# Minibinder variants against acyl-CoA thioester hydrolase YciA

The target was acyl-CoA thioester hydrolase YciA.

Target sequence: MTTNNAPQGELVLRTLAMPADTNANGDIFGGWLMSQMDMGGAILAKEIAHGRVVTVRVDGMTFLRPVAVGDVVCCYARCVKRGNTSISINIEVWVKKVSSEPIGQRYKATEALFIYVAVDNEGKPRPLPQA

Starting binder sequence: MKLVLFKIVSGNYNLFVGLDPAEVDDPDEEHIATRAYVSHDPKTDEFKVFLRNGSLTEEELEEIKKRMLELIAEQ

Co-folded model of the target and the binder:
């Protein structure tokens, strides 16, 4: 039986949650998860910008369910807005259980909006390329 | 330096270190960069830093930890 919801967006990053990224109780740090989402969104943003981007804002961060050690973190990215230099990417994090029962179950763990700006080699904002 | 606090279901707190989204009127016109994500577990007093861009000095880290604890206390 499938879950109620399917991931939206392109799968941009798939990472195994490791013990090094856990607190003393074995829970995955939220900061690690946020950094994965940032990196995953940047992959799509770089494709749109045809070059360097920097993360400038994180909005609407929602932590729905925890992420456990040994599970697979899957970041799904979709572009929801393009400005002159900015790219707004919605990131959904889905977790696939591969180390505990039920194996293969997926669930949505978190979601947020990441805003990126295209930059030149000196780090200055630059216009996005035409389609 | 701008700080945005997020609480997660496990009781830990997470901090975005960068520009304040509410103060960024038009990100297309601003020179901006995210520095790091910081996690804090108040039960163990553990801090963990996940750098995104550049590095943080010891002074910056102490300021971030202090301000994070203040934001948590405001909850």
């Amino acid at each position: 039986m499938t879950t109620n919801n399917a991931p939206q967006g392109e799968l941009v990053l798939r990472t195994l949650a490791m013990p090094a990224d856990t607190n003393a109780n074995g829970d995955i740090f939220g900061g690690w998860l946020m950094s994965q989402m940032d990196m995953g969104g940047a992959i799509l943003a770089k494709e749109i910008a045809h070059g360097r981007v920097v993360t400038v804002r994180v909005d609407g961060m929602t932590f729905l369910r925890p992420v456990a050690v040994g599970d697979v973190v899957c970041c799904y990215a979709r572009c929801v807005k393009r400005g002159n230099t900015s790219i707004s990417i919605n990131i959904e994090v889905w977790v696939k259980k591969v180390s505990s029962e039920p194996i293969g179950q997926r669930y949505k763990a978190t979601e947020a909006l990441f805003i990126y700006v295209a930059v030149d080699n000196e780090g200055k904002p630059r216009p996005l390329p035409q389609a | 330096m701008k700080l945005v606090l997020f609480k997660i279901v496990s009781g830990n707190y997470n901090l975005f270190v960068g520009l304040d989204p509410a103060e960024v009127d038009d990100p297309d016109e601003e020179h901006i960069a995210t520095r790091a994500y910081v996690s804090h577990d108040p039960k163990t007093d553990e801090f963990k830093v996940f750098l995104r861009n550049g590095s943080l000095t010891e002074e910056e880290l102490e300021e971030i930890k202090k301000r994070m604890l203040e934001l948590i206390a405001e909850q």

Every structure and effect described here came from computer predictions of the interface, and none was measured.

## Strands 1 and 3 and the Arg52 loop

The first candidate carried p.Ser39Leu in binder strand 3. The starting design could not be placed reliably on the target, so the serine had no assignable contacts. Predicted affinity fell. The leucine variant's placement was also uncertain, leaving the drop without a structural explanation, and the starting design remained the parent sequence.

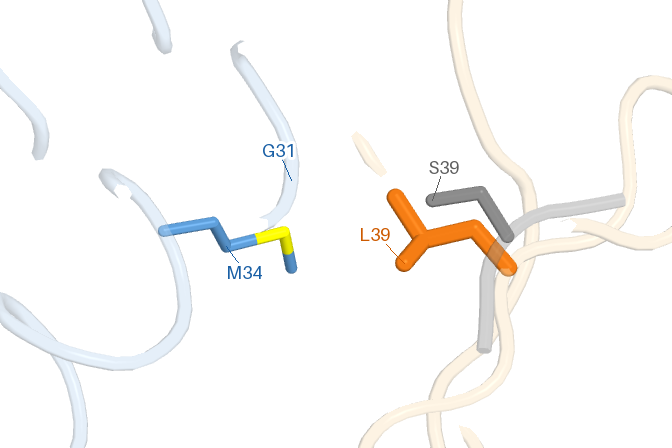
Binder swap p.Ser39Leu near target Gly31 and Met34, with the old binder laid onto the new pose, the old side chain in gray, the new one in orange and target residues in blue. Each close-up shows one of several predicted models, with close polar atoms joined by dashes; the discussion ignores those that don't recur across predictions.

The swap p.Arg52Glu reversed the charge of a binder loop residue whose partners were likewise unknown. This candidate was a poorer predicted binder and was dropped. It had no dependable binding geometry either, so a preference for positive charge here was only a possibility.

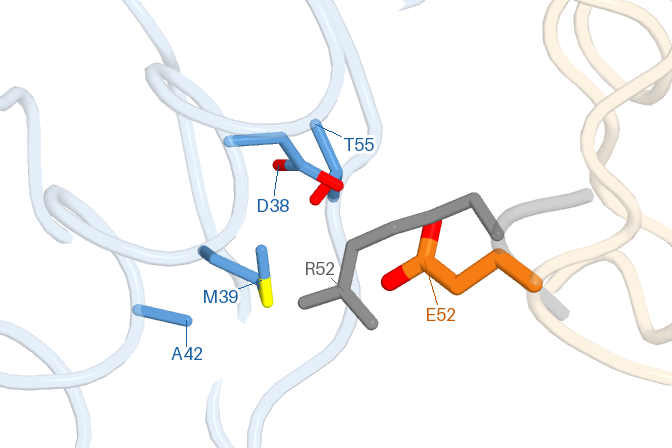
Binder swap p.Arg52Glu with target Asp38, Met39, Ala42 and Thr55.

In strand 1, p.Lys7Arg exchanged one basic residue for another, again with no established contacts for the original. Predicted affinity was essentially unchanged. The binder's placement stayed unresolved, and the parent sequence kept its lysine.

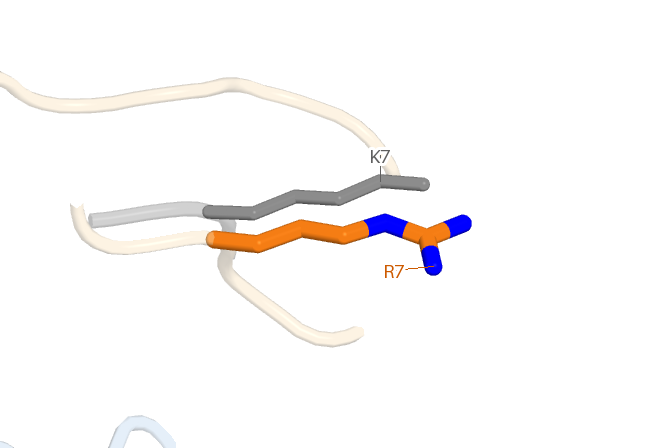
Binder swap p.Lys7Arg, with no target residue close enough to draw.

Next, p.Ile32Tyr replaced a branched aliphatic residue in strand 3, whose contacts could not be assigned, with an aromatic one. Predicted affinity rose sharply, and this candidate became the parent sequence. The binder now took up a defined position, although its Tyr32 only grazed target Thr55 and Val56. Such light contact hardly explained so large a gain; the tyrosine may instead have favored a binder conformation that fitted the target.

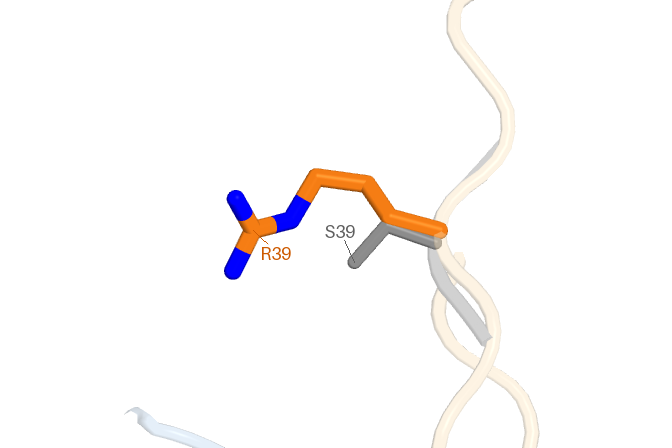
Binder swap p.Ser39Arg, with the old binder laid onto the new pose and no target residue close enough to draw.



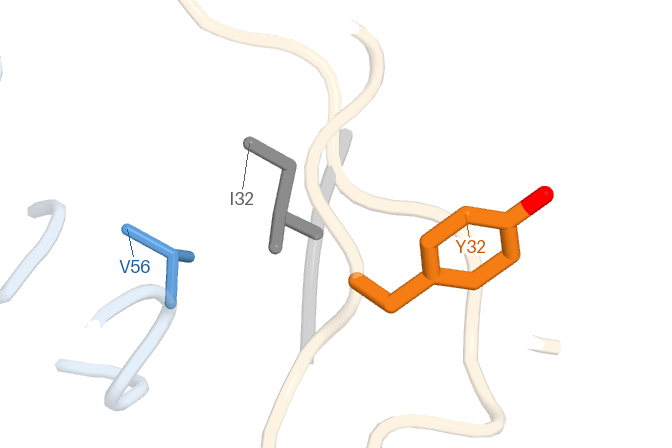
Binder swap p.Ile32Tyr beside target Val56.

Before that swap was made, the fourth candidate had tested p.Ser39Arg against the starting design, where the serine's partners were undetermined. It was predicted to bind worse and was not kept. Like the leucine variant, it had no reliable placement, though the two results together suggested that this position favored a small side chain.

## The loop facing target Val117

The swap p.Val24Gln altered a binder loop valine that rested against target Val117. The candidate was predicted to bind more weakly, so valine stayed. Gln24 found no lasting partner, and binder Phe6, Phe16 and Ala33 lost their packing against target Val58, Val56 and Val54, respectively. Binder Tyr32 did gain a backbone hydrogen bond with target Val56. A polar amide probably suited this valine-rich surface poorly and let the binder shift.

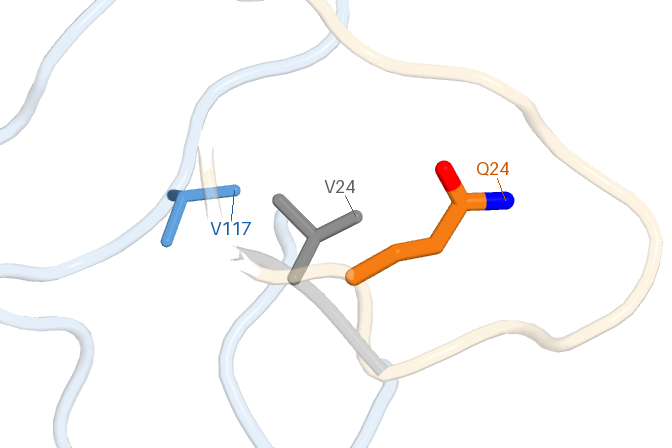
Binder swap p.Val24Gln beside target Val117.

In the same loop, p.Ala22Ile enlarged an alanine that only brushed target Val56. The result was a better predicted binder, which became the parent sequence. Ile22 lay against target Val117 and Pro125, while binder Lys48 lost a hydrogen bond to the backbone of target Ala20. The larger aliphatic group likely covered a nonpolar patch that alanine could not reach.

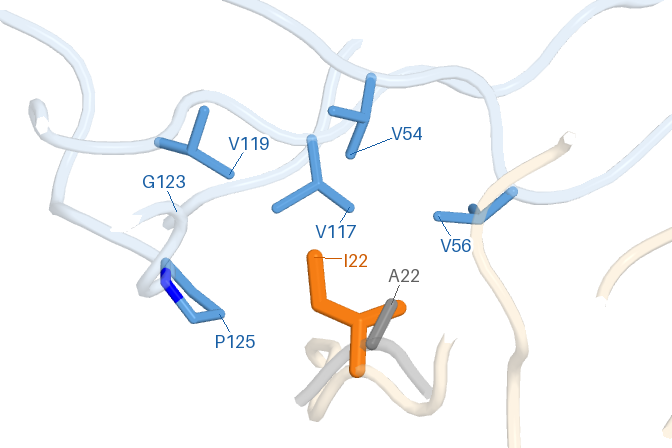
Binder swap p.Ala22Ile among target Val54, Val56, Val117, Val119, Gly123 and Pro125.

The following candidate, p.Ile22Trp, put an indole ring where isoleucine met target Val117 and Pro125. Predicted affinity fell steeply, and isoleucine was retained. Trp22 touched target Val54, Val56 and Pro125 but not Val117. Binder Phe16 came away from target Val56 and Arg57, and binder Val24 from target Val56. Taken with the alanine result, this suggested a site sized for a medium hydrophobic group, where tryptophan displaced its neighbors.

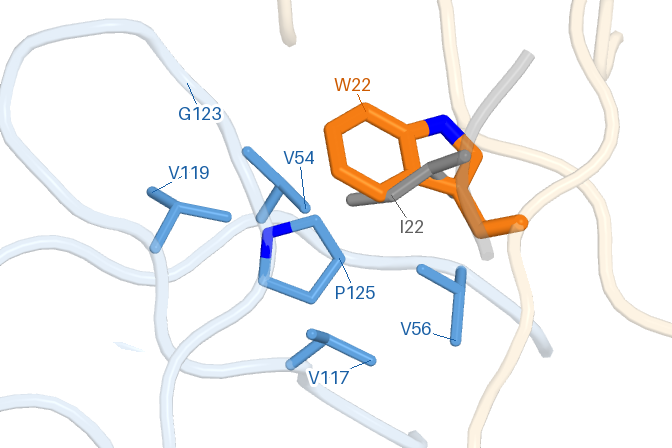
Binder swap p.Ile22Trp among target Val54, Val56, Val117, Val119, Gly123 and Pro125.

## The binder sheet against the target's strands and helix

In strand 3, p.Thr34Ala trimmed a threonine that paired backbone to backbone with target Thr55, packed against it and also made a separate hydrogen bond to its backbone. The candidate was predicted to bind more tightly and was carried forward. Ala34 kept the pairing and packing without the extra bond. Binder His31 gained contact with target Val56 as binder Val24 lost it, and binder Asp25 lost hydrogen bonds to the backbones of target Asn84 and Thr85. These changes did not clearly explain the gain, though a smaller side chain may have let the paired strands sit more comfortably.

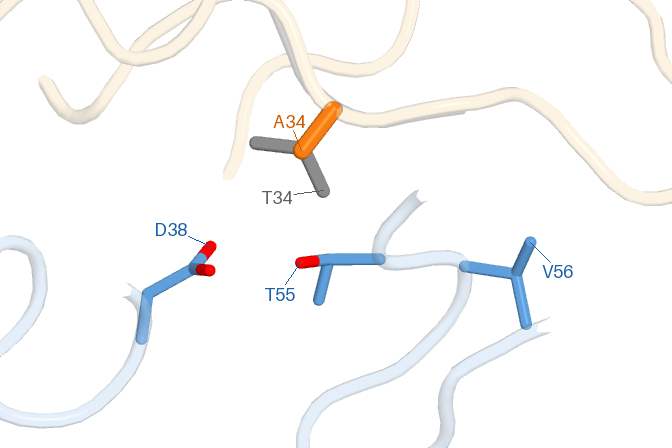
Binder swap p.Thr34Ala with target Asp38, Thr55 and Val56.

The swap p.Phe6Trp enlarged a strand 1 ring that lay against target Met34, Val58 and Met61. Predicted binding stayed about level, and the parent sequence kept phenylalanine. Trp6 held those contacts and reached target Phe63, as did binder Asn14, while binder His31 left target Val56. This hydrophobic patch apparently had room for more bulk without rewarding it.

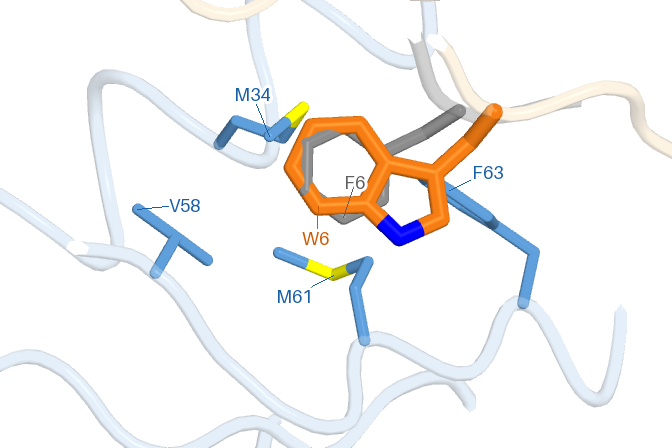
Binder swap p.Phe6Trp with target Met34, Val58, Met61 and Phe63.

On strand 4, p.Phe50Gln replaced a ring that contacted target Phe29, Gly31 and Trp32. This variant was predicted to bind worse and was set aside. Gln50 still touched target Gly31 and Trp32 but lost Phe29. Elsewhere, binder Asn14 reached target Met34, and binder Asp41 and Glu46 reached target Asn23, while binder His31 and Arg52 lost target Val56 and Met39, respectively. The new contacts probably could not make up for the missing aromatic packing.

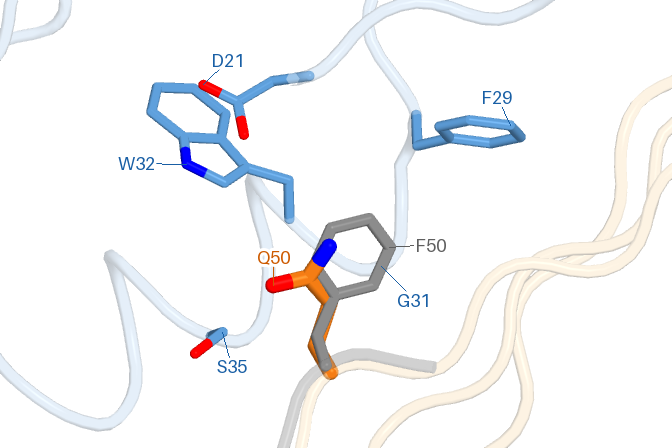
Binder swap p.Phe50Gln with target Asp21, Phe29, Gly31, Trp32 and Ser35.

With p.Tyr37Thr, the change fell on a strand 3 tyrosine that lay along target helix residues Gly31, Met34, Ser35 and Asp38 and hydrogen-bonded to Asp38. The candidate was a far poorer predicted binder, and tyrosine stayed. Thr37 reached only target Met34. Binder His31 and Arg52 again lost their contacts with target Val56 and Met39, although binder loops gained packing against target Leu64 and Val56. Threonine also has a hydroxyl, but it was evidently too short to cover the helix or reach the aspartate.

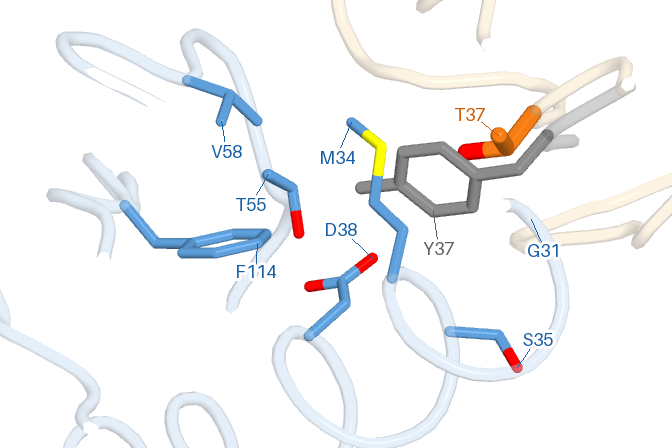
Binder swap p.Tyr37Thr with target Gly31, Met34, Ser35, Asp38, Thr55, Val58 and Phe114.

## The Asp25 loop and strand 4

The swap p.Pro27Asp changed a binder loop proline that had no persistent contact with the target. Predicted affinity rose, and the candidate became the parent sequence. Asp27 made no persistent contact either. Nearby, however, binder Asp25 settled against target Gly83 and regained its hydrogen bond to the backbone of target Asn84, and binder Val24 replaced His31 against target Val56. The effect was probably indirect: proline restricts the backbone, and removing it may have let the loop approach the target more easily.

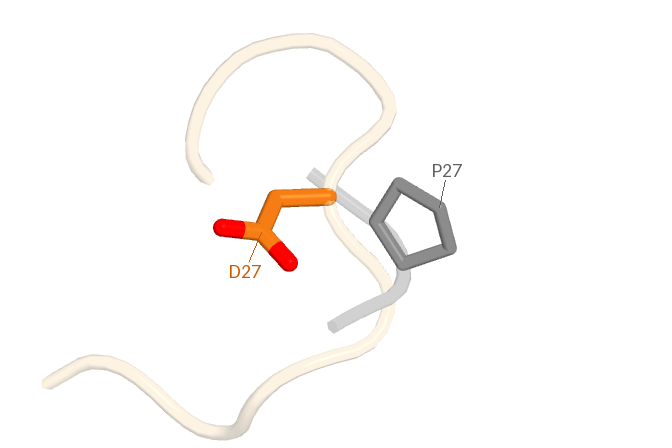
Binder swap p.Pro27Asp, with no target residue near enough to be shown.

Back on strand 4, p.Phe50Ile substituted an aliphatic group for the ring touching target Phe29, Gly31 and Trp32. The candidate was predicted to bind more weakly and was not kept. Ile50 contacted target Gly31, Trp32 and Ser35, binder Asn14 gained a hydrogen bond to the backbone of target Gly30, and binder Ile22 reached target Val56. As with glutamine, contact with target Phe29 disappeared. Hydrophobicity alone therefore seemed insufficient, and the ring's reach and flat shape likely mattered.

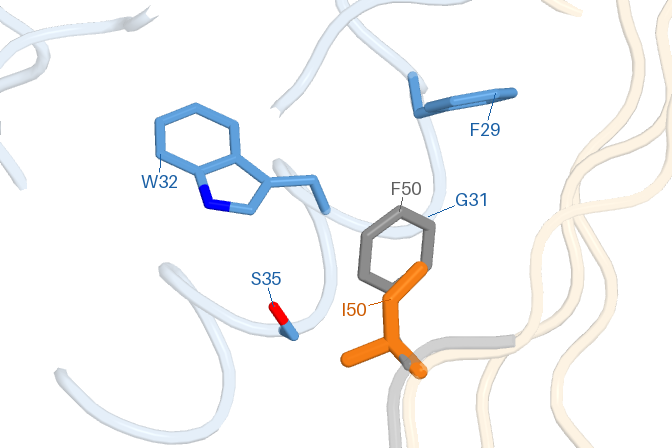
Binder swap p.Phe50Ile with target Phe29, Gly31, Trp32 and Ser35.

## Strand 1 and the surface around target Phe63

In strand 1, p.Ile8Asp placed an acidic residue where isoleucine had no regular target partner. This candidate was predicted to bind better and took over as the parent sequence. Asp8 lay against target Phe63, binder Val9 gained contacts with target Phe63 and Pro66, and binder Asn14 hydrogen-bonded to the backbone of target Gly30. No salt bridge appeared, so the benefit may have come from repositioning the end of the strand and the adjoining loop.

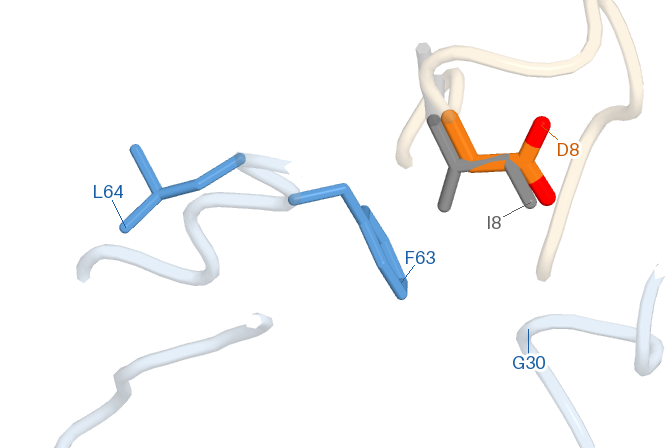
Binder swap p.Ile8Asp with target Gly30, Phe63 and Leu64.

The neighboring swap, p.Val9Pro, replaced a loop valine that spanned target Phe63, Leu64, Arg65 and Pro66. There was little change in predicted affinity, and valine remained. Pro9 kept all of these partners except Leu64, while binder Phe6 picked up target Phe63. Either compact nonpolar residue seemed able to serve this surface.

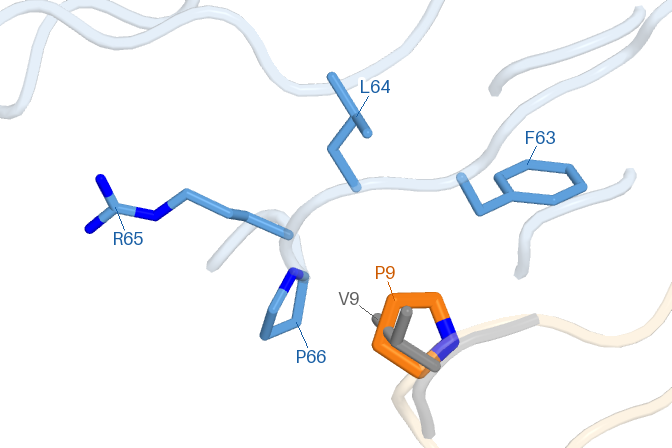
Binder swap p.Val9Pro with target Phe63, Leu64, Arg65 and Pro66.

The swap p.Phe6Val shrank the strand 1 residue that, in this parent sequence, touched target Met34 and Met61. The candidate was predicted to bind about equally well and was not adopted. Val6 contacted target Met61 and Phe63, binder Ser10 gained contact with target Asp27, and binder Phe16 lost target Val56 and Arg57. Together with the tryptophan result, this suggested that position 6 tolerated hydrophobic side chains of quite different sizes.

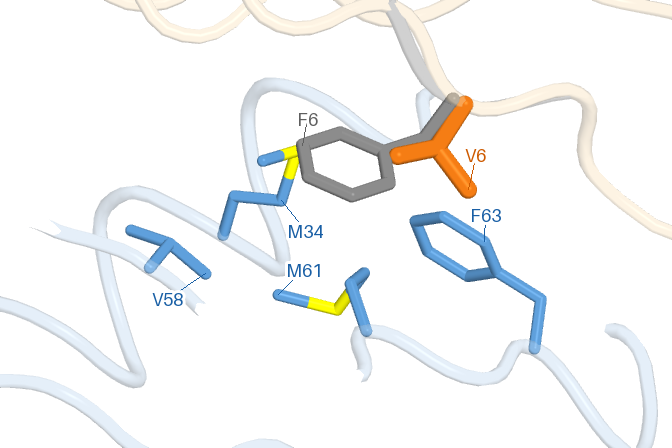
Binder swap p.Phe6Val with target Met34, Val58, Met61 and Phe63.

## The whole interface

The best-ranked design combined p.Ile8Asp, p.Ala22Ile, p.Pro27Asp, p.Ile32Tyr and p.Thr34Ala. It was predicted to bind far better than the starting design, and its interface was modelled with confidence.

Final binder sequence: MKLVLFKDVSGNYNLFVGLDPIEVDDDDEEHYAARAYVSHDPKTDEFKVFLRNGSLTEEELEEIKKRMLELIAEQ

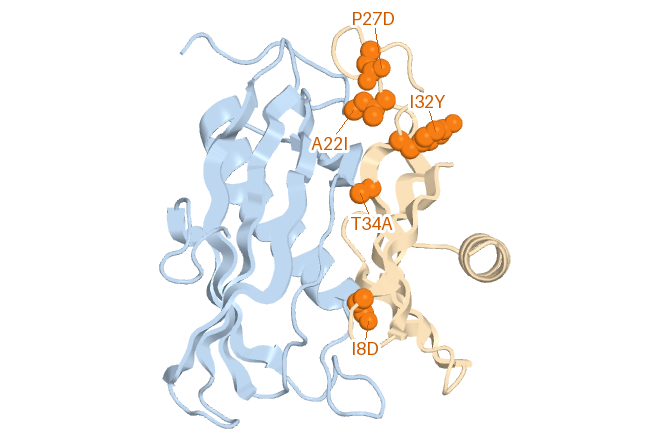
The whole final complex, with the target in pale blue, the binder in pale orange and the side chains that differ from the start as orange spheres.

The predictions favored a binder that paired strand 3 with the target backbone at Thr55 and laid aromatic side chains over the nearby helix. Binder Tyr37 covered that helix and hydrogen-bonded to target Asp38, while binder Phe50 reached target Phe29 and Trp32. Along the paired strand, alanine was preferred to threonine at position 34. Tyrosine at 32 brought the largest gain despite having no lasting target contact in the final complex.

Polar binder residues bordered this core. In the final model, Ser39 hydrogen-bonded to the backbone of target Gly31, and Arg52 formed a salt bridge with target Asp38. These contacts may explain the early preferences for a small residue at 39 and a positive one at 52. Binder Asp25 hydrogen-bonded to target Asn84, Thr85 and Ser86.

Around target Val117, the predictions favored medium aliphatic groups, namely binder Ile22 and Val24. Aspartate was preferred at binder positions 8 and 27, probably through its effect on neighboring residues, while positions 6 and 9 accepted each nonpolar replacement tried. The binder changes to avoid were shortening Tyr37 to threonine, crowding position 22 with tryptophan, removing the ring at 50, making 24 polar, enlarging Ser39 and reversing the charge at 52.